Engineer: The target is an HTH ArsR-type domain-containing protein from Actinomycetes, possibly just one domain of it, and the binder is a nanobody.

Target sequence: MLRTPTDETRLRILAWLKEPPAAADGVTADAVAERFSLPRPVAVTHLRLLEATGMLRTSRSAGRVRYHRDDVRIAEVARMFEKGW

Starting nanobody: QVQLVESGGGLVQAGGSLRLSCAASERSDDIQVVGWFRQAPGKEREFVAAINLILGLTDYADSVKGRFTISRDNNKNTISLQMNSLKPEDTAVYYCAAMLRISEPRRPEEYDHWGQGTQVTVSS

Folding the sequences together gives this model.
Amino acid sequence: MLRTPTDETRLRILAWLKEPPAAADGVTADAVAERFSLPRPVAVTHLRLLEATGMLRTSRSAGRVRYHRDDVRIAEVARMFEKGW
Amino acid sequence: QVQLVESGGGLVQAGGSLRLSCAASERSDDIQVVGWFRQAPGKEREFVAAINLILGLTDYADSVKGRFTISRDNNKNTISLQMNSLKPEDTAVYYCAAMLRISEPRRPEEYDHWGQGTQVTVSS
Repeated sequence: MLRTPTDETRLRILAWLKEPPAAADGVTADAVAERFSLPRPVAVTHLRLLEATGMLRTSRSAGRVRYHRDDVRIAEVARMFEKGW
Repeated sequence: QVQLVESGGGLVQAGGSLRLSCAASERSDDIQVVGWFRQAPGKEREFVAAINLILGLTDYADSVKGRFTISRDNNKNTISLQMNSLKPEDTAVYYCAAMLRISEPRRPEEYDHWGQGTQVTVSS
């Protein structure tokens, strides 16, 4: 069933991207769609939102866009919200 | 421009509950963080709660933890603040605020847009 909340799905994408080989190579929108059983446009929407916030960066390899974690930015966002200051 | 409108304020007895709502009139898809702040007479504006709309992460002031819940309504483009176990000390004007990027949720200067506020009065 593909009815997880969209914010929960984006957290799961970030967690998956910590695992090899995704951590080393990045992932395509197709790989995300397959991994999370999402329609491809939905996967693209999640990835573009994460990129717009700086938590993912893109590269182009073999004519395809790959998304990579920005671990510094992700840790920064987590610190802002996970702990009360 | 993003314009925010609060609703749901009012008068309630101590121990009661209220639900505040924050709606954006345009560019709601550009908003990445919504925060609630409050200001009582003679006091500085104080952070209450915030939600990161991209990841669903939340932050709460210690004074409201366990009593207040910030959430996004699934069927509406609104952010709600459910306030339970209200105390006279919660009496204030409550403001919602929005950021078009993700930054420190407790700092009011990081918020780009502010609502006009809704009064919450908690009687003994």

What is the site like?

Analyst: It is mostly helical. Hydrophobic target residues, including L11, L14, V77, M80 and F81, lie alongside charged ones such as R10 and R73, and a C-terminal loop adds E82, K83 and W85. Numbering is sequential along each chain, with no antibody scheme. Every structure and binding effect we discuss is computed, not measured.

Engineer: The first swap is E104L in CDR3, where the glutamate rests against target W85. Where does it land relative to the starting design?

Analyst: Below it in predicted binding. The leucine touches target M80 instead, and binder D59 loses contact with target F81. The new contact apparently doesn't repay those losses, so the starting design remains the current lead.

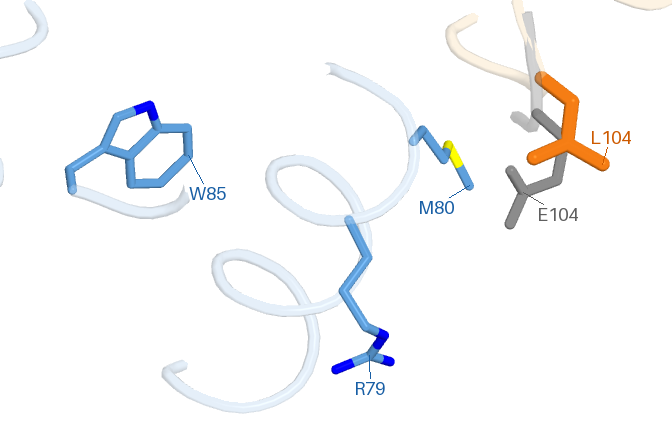
E104L beside target R79, M80 and W85, with the old side chain gray, the new one orange and target residues blue. In every panel, a dashed line is a polar contact in that particular model; some don't hold up in repeat predictions, and the text doesn't count them.

Engineer: S103V/P105F changes a CDR3 serine that grazes target M80 and F81 and a proline that sits against both. Would it strengthen the grip?

Analyst: No, the predicted grip is far weaker, and no reliable pose emerges. Phenylalanine may be too bulky, or the loop may need proline's rigidity, but the two swaps can't be separated.

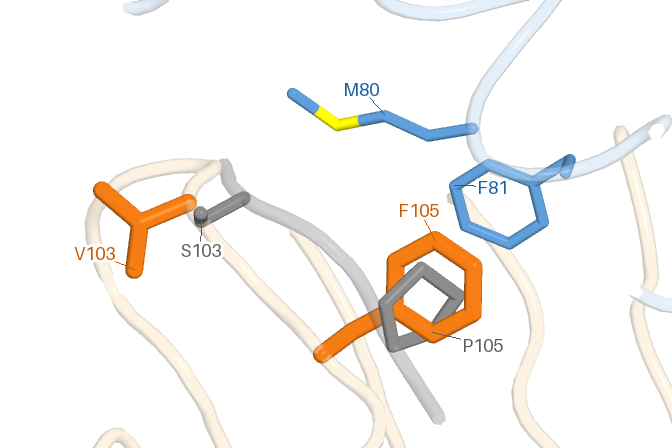
S103V/P105F with target M80 and F81.

Engineer: In CDR2, I54 touches target T53 and makes a backbone hydrogen bond to target R10, while binder L57 meets target F81. Is binding preserved with I54E/L57R?

Analyst: No, it is predicted to fall sharply, leaving no trustworthy pose. Placing two charges against a largely hydrophobic surface probably carries a high cost in shedding their water.

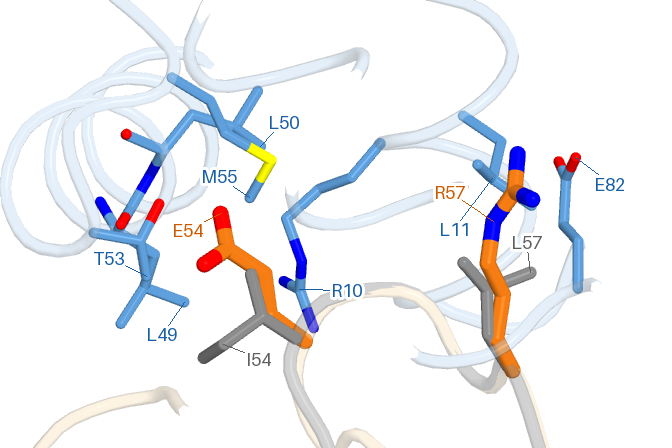
I54E/L57R laid onto the earlier design's pose, near target R10, L11, T53 and E82.

Engineer: CDR3's I102 lies against target T53 and V77, with a backbone hydrogen bond to target R73. Does I102E improve binding?

Analyst: No, it makes predicted binding much worse, and the binder can't be placed with confidence. This spot likely needs a nonpolar side chain, despite the arginine nearby.

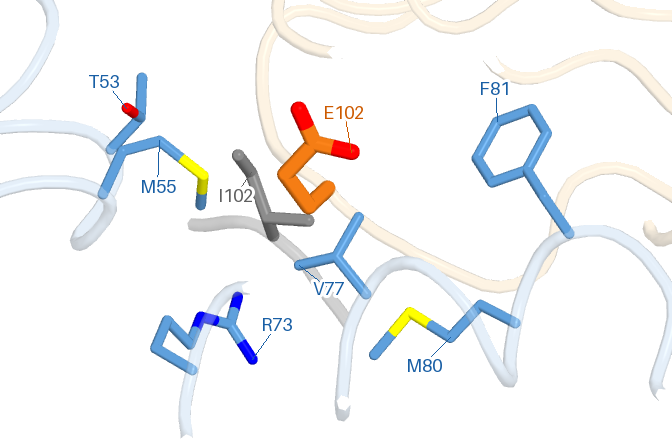
I102E among target T53, R73, V77 and F81.

Engineer: CDR2 residues N52 and D59 both touch target F81. Can you help me understand how N52L/D59L affects recognition?

Analyst: Predicted recognition improves, making this the current lead. Both leucines contact target F81, and L59 also reaches target E82. Binder I54 gains contacts with target R10 and L50, and binder G56 forms a backbone hydrogen bond to target D7. Leucines plausibly suit an aromatic ring better than polar groups do, though neither swap can take the credit alone.

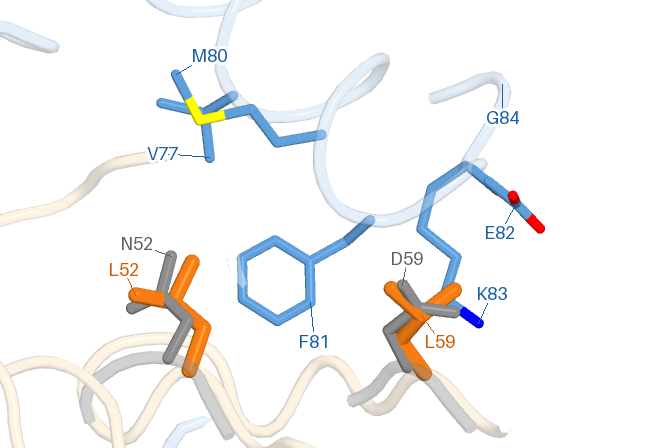
N52L/D59L with target M80, F81, E82 and K83.

Engineer: In CDR2, L55 now touches target R10, L11, L14, M55 and W85, and binder L57 touches target F81, K83 and W85. Is L55Y/L57N going to bind worse?

Analyst: Yes, far worse in the prediction, and the pose shifts. Y55 trades target R10 for target L50, while binder N57 and L59 both lose target F81. Binder L52 picks up target W85, but the bond from binder G56 disappears. A larger side chain at 55 and a polar one at 57 may together disrupt the hydrophobic fit.

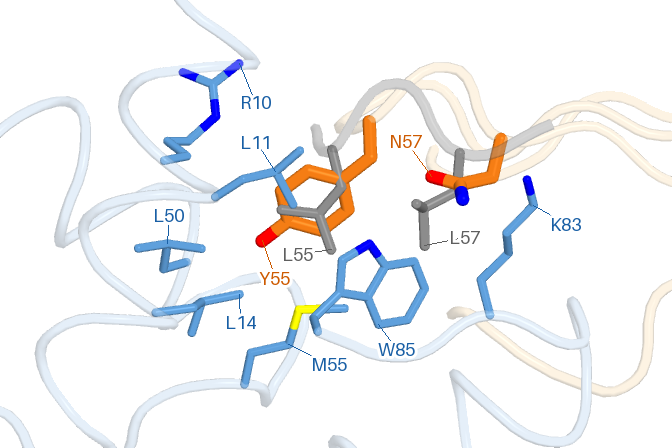
L55Y/L57N with target R10, L11, L14, M55 and W85.

Engineer: Binder I54 now contacts target R10, L49, L50 and T53. Where does I54L land relative to the current lead?

Analyst: On par in predicted binding, so it isn't kept. Leucine loses target T53 but retains the other contacts and the backbone bond to target R10. Similar size and hydrophobicity seem to make it an adequate substitute.

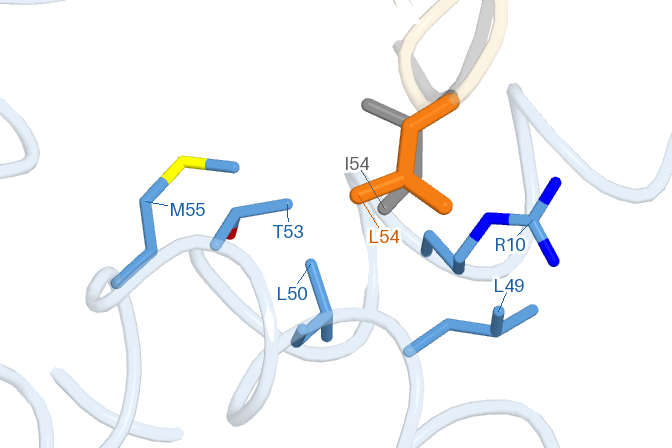
I54L beside target R10, L49, L50 and T53.

Engineer: Would L57W, replacing the binder leucine against target F81, K83 and W85, strengthen the grip?

Analyst: Yes, modelled binding strengthens, and the swap joins the current lead. Tryptophan keeps those partners and adds target L11, V77 and A78. Its broad ring appears to bridge the helices and the terminal loop, outweighing the loss of binder G56's bond to target D7.

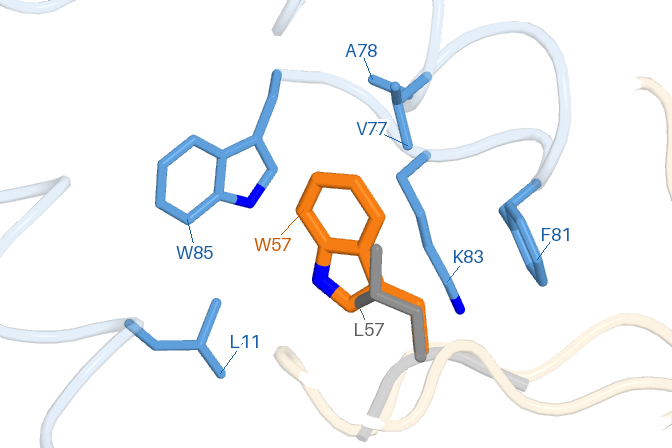
L57W among target L11, V77, A78, F81, K83 and W85.

Engineer: W57L/L100S reverses that swap and changes a CDR3 leucine with no lasting target contact. Is binding preserved?

Analyst: No, predicted binding is reduced. L57 gives up target L11, V77 and A78, although binder L55 gains target W85, and binder S100 remains unengaged. Given the previous round, losing tryptophan is the likely cause, though L100S could contribute.

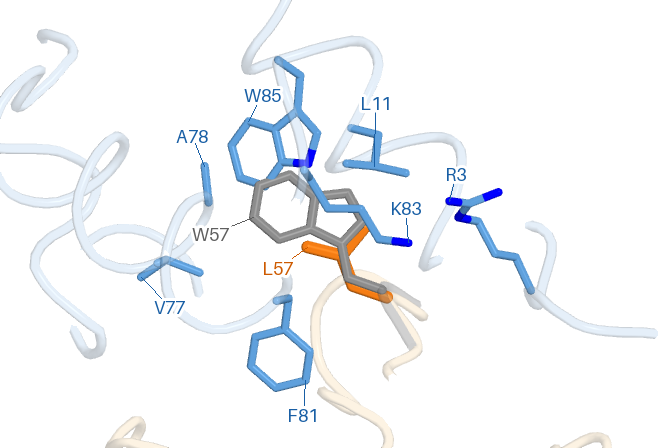
W57L with target L11, V77, A78, F81 and W85.

Engineer: CDR2's L53 brushes target D7 and R10. CDR3's R106 forms a salt bridge with target E82 and a hydrogen bond to target M80's backbone. Does L53I/R106K improve binding?

Analyst: No, it is predicted to be roughly neutral, and the current lead stands. I53 only grazes target D7, and K106 keeps the salt bridge without the hydrogen bond. Both swaps conserve side-chain character, which may explain the tolerance.

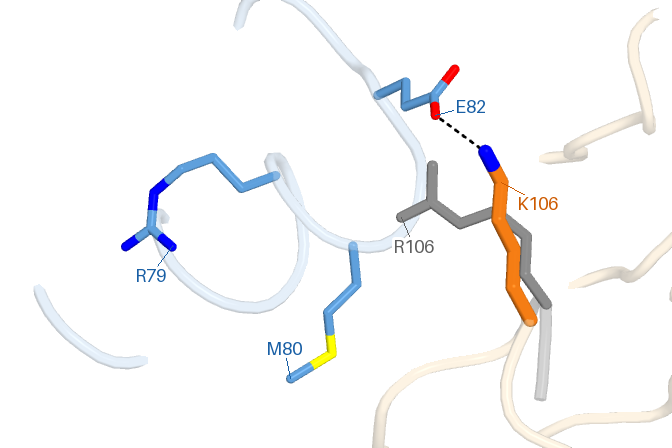
R106K near target R79, M80 and E82.

Engineer: CDR2's A50 just reaches target F81, while binder P105 rests on target M80 and F81. What does A50L/P105Q do to recognition?

Analyst: Predicted recognition suffers. The new leucine meets target F81, but Q105 keeps only target M80. Binder V33 loses target F81, and binder T58 and R106 lose hydrogen bonds to target K83 and M80, respectively. Binder Q32 gains target A52 and T53, apparently too little to offset the disturbance. Either swap could be responsible.

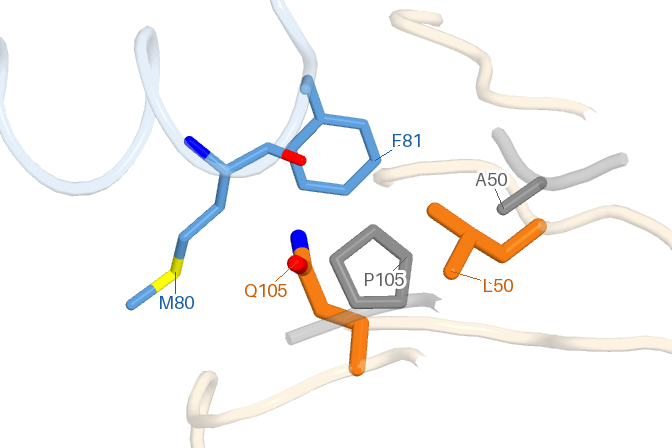
A50L/P105Q beside target M80 and F81.

Engineer: I51 in CDR2 makes only glancing contact with target F81. Is I51D going to bind worse?

Analyst: No, it is expected to bind about equally, and it isn't adopted. Aspartate is just as peripheral, and binder R106 settles against target E82. The charge is probably tolerated because this position contributes little to the interface.

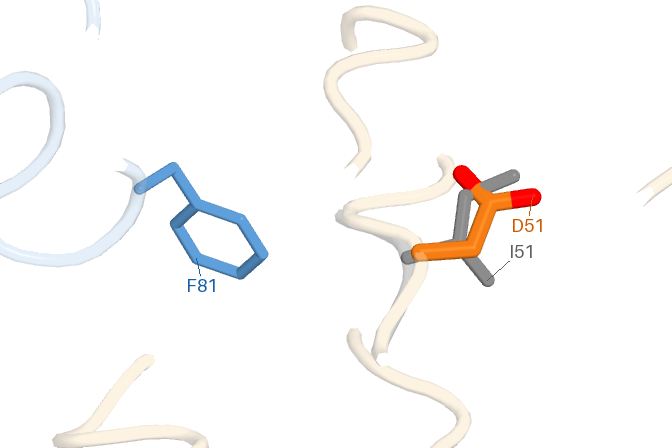
I51D with target F81.

Engineer: A50M alone changes the binder alanine that skims target F81. Where does it land against the current lead?

Analyst: Below it, by prediction. Methionine contacts target F81, but binder V33 again loses that ring, and the hydrogen bonds from binder T58 and R106 go again. This side chain may win its contact by displacing its neighbours.

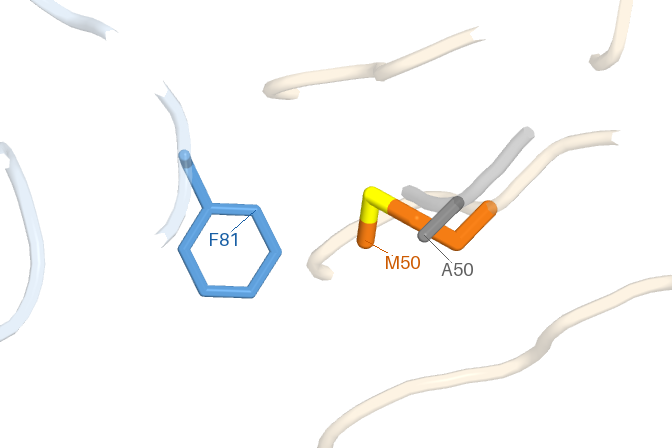
A50M with target F81.

Engineer: Back to binder I54, against target R10, L49, L50 and T53. Would I54V strengthen the grip?

Analyst: Yes, computed binding strengthens, and this becomes the current lead. Valine keeps all those contacts and the backbone bond. Binder Q32, in CDR1, now touches target T53 and hydrogen-bonds to target A52's backbone. Valine branches near the backbone like isoleucine but is smaller, which may preserve the fit while letting CDR1 approach.

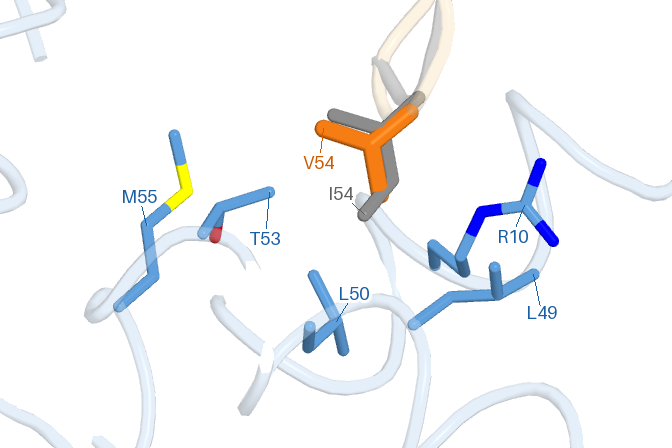
I54V among target R10, L49, L50 and T53.

Engineer: Is binding preserved with I51V, at the binder position on the fringe of target F81?

Analyst: Yes, it is essentially preserved in the prediction, and the current lead is unchanged. Valine hardly engages the ring either. Binder R106 gains contact with target E82, while binder R72 comes near the similarly charged target R10. As with aspartate, the side chain at 51 seems to matter little.

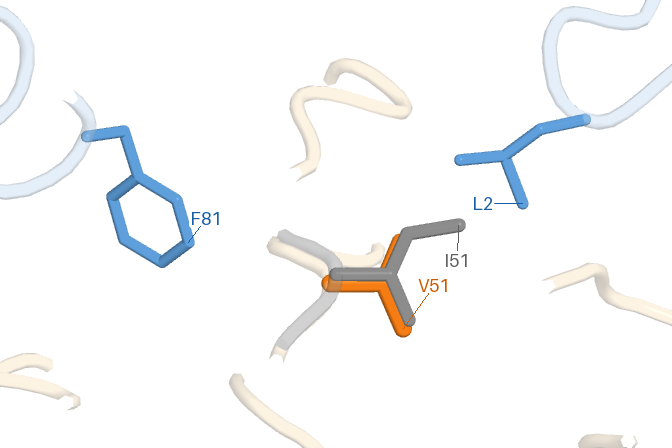
I51V near target L2 and F81.

Engineer: Binder L52 sits against target F81, and binder L55 against target R10, L11, L14 and M55. Does L52D/L55F improve binding?

Analyst: No, predicted binding is far worse. Both positions keep their partners, and F55 adds target L50, which binder V54 loses. Binder I102 loses target T53. Binder R101 replaces Q32 in bonding to target A52, but approaches the positive target R73. Charge against the aromatic ring, crowding at 55, or both could explain the drop.

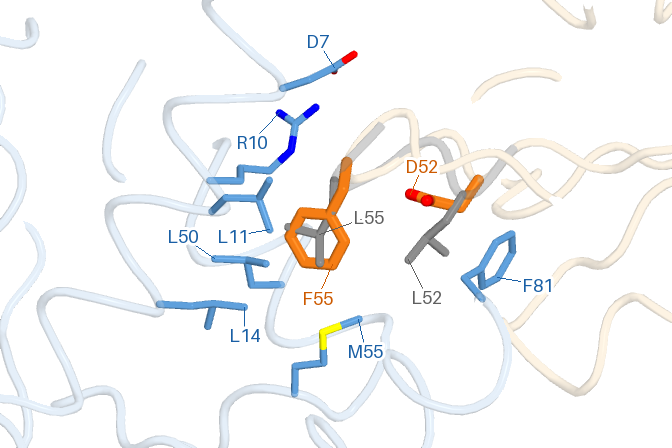
L52D/L55F with target R10, L11, L14, L50, M55 and F81.

Engineer: How does A50I affect recognition, given that the binder's alanine scarcely meets target F81?

Analyst: Modelled recognition looks essentially the same, so alanine stays. Isoleucine contacts the ring without costing its neighbours anything. Size alone therefore doesn't explain the earlier rounds at 50. Shape may matter, or the presence of V54 in the current lead.

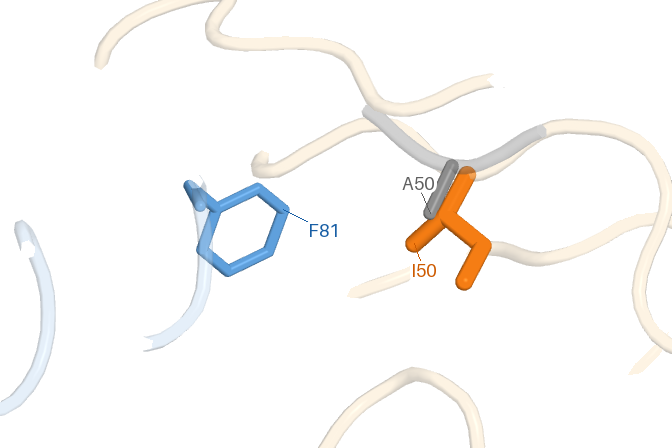
A50I beside target F81.

Engineer: R106H replaces the binder arginine that bonds to target M80's backbone and pairs with target E82. Is it going to bind worse?

Analyst: No, about equally by prediction, and it isn't carried forward. Histidine makes no persistent target contact, but binder E104 gains a salt bridge with target R79. That may compensate, or the arginine's bonds may simply be worth little.

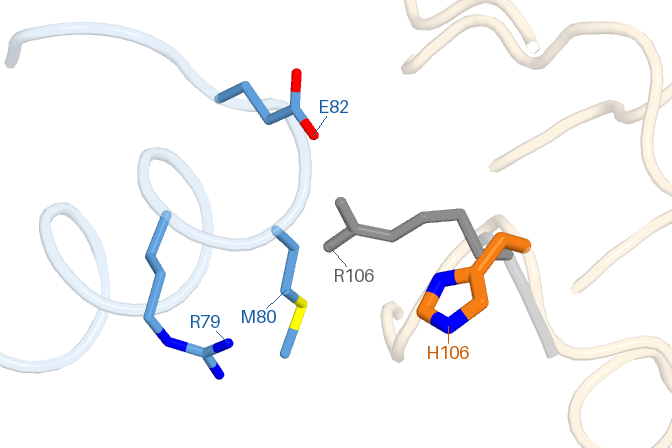
R106H near target R79, M80 and E82.

Engineer: Binder L55 touches target R10, L11, L14 and M55, and binder W57 spans target L11, V77, A78, F81, K83 and W85. Where does L55S/W57F land relative to the current lead?

Analyst: Far below it in predicted binding. Serine retains only target L11, and phenylalanine loses target V77, A78 and F81. Shrinking both side chains probably leaves too much hydrophobic surface uncovered, though their separate shares are unknown.

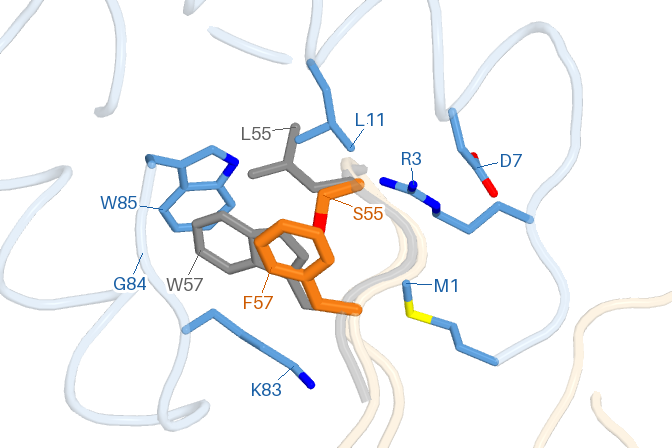
L55S/W57F with target D7, L11, K83 and W85.

Engineer: Which design comes out best overall?

Analyst: The one carrying N52L/I54V/L57W/D59L, all in CDR2. It is predicted to bind far better than the start, with a confidently modelled interface.

Final nanobody: QVQLVESGGGLVQAGGSLRLSCAASERSDDIQVVGWFRQAPGKEREFVAAILLVLGWTLYADSVKGRFTISRDNNKNTISLQMNSLKPEDTAVYYCAAMLRISEPRRPEEYDHWGQGTQVTVSS

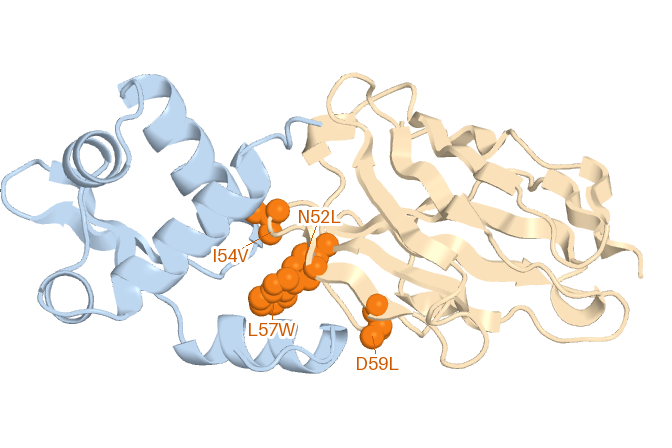
The whole final complex, with the target pale blue, the binder pale orange and side chains that differ from the start as orange spheres.

Engineer: So what does this target want from a binder?

Analyst: The predictions favor well-fitted hydrophobic side chains, chiefly in CDR2. Leucines at binder 52 and 59 join V33 and P105 around target F81, and tryptophan at binder 57 links that patch to target L11 and the terminal loop. Near target R10, they favor compact valine at binder 54 and leucine at 55, although 55 changes only alongside other swaps. In CDR3, they favor keeping nonpolar I102 against target T53 and V77, along with E104 and probably P105.

Hydrogen bonds from binder Q32 and T58 accompany this core, while binder 51, 53 and 106 tolerate the swaps tried. Extra bulk at binder 50 brings no predicted gain and sometimes a loss. The predictions argue against a negative charge at binder 102 and, on the less direct evidence of paired swaps, against charged or polar side chains at binder 52, 54, 55 and 57.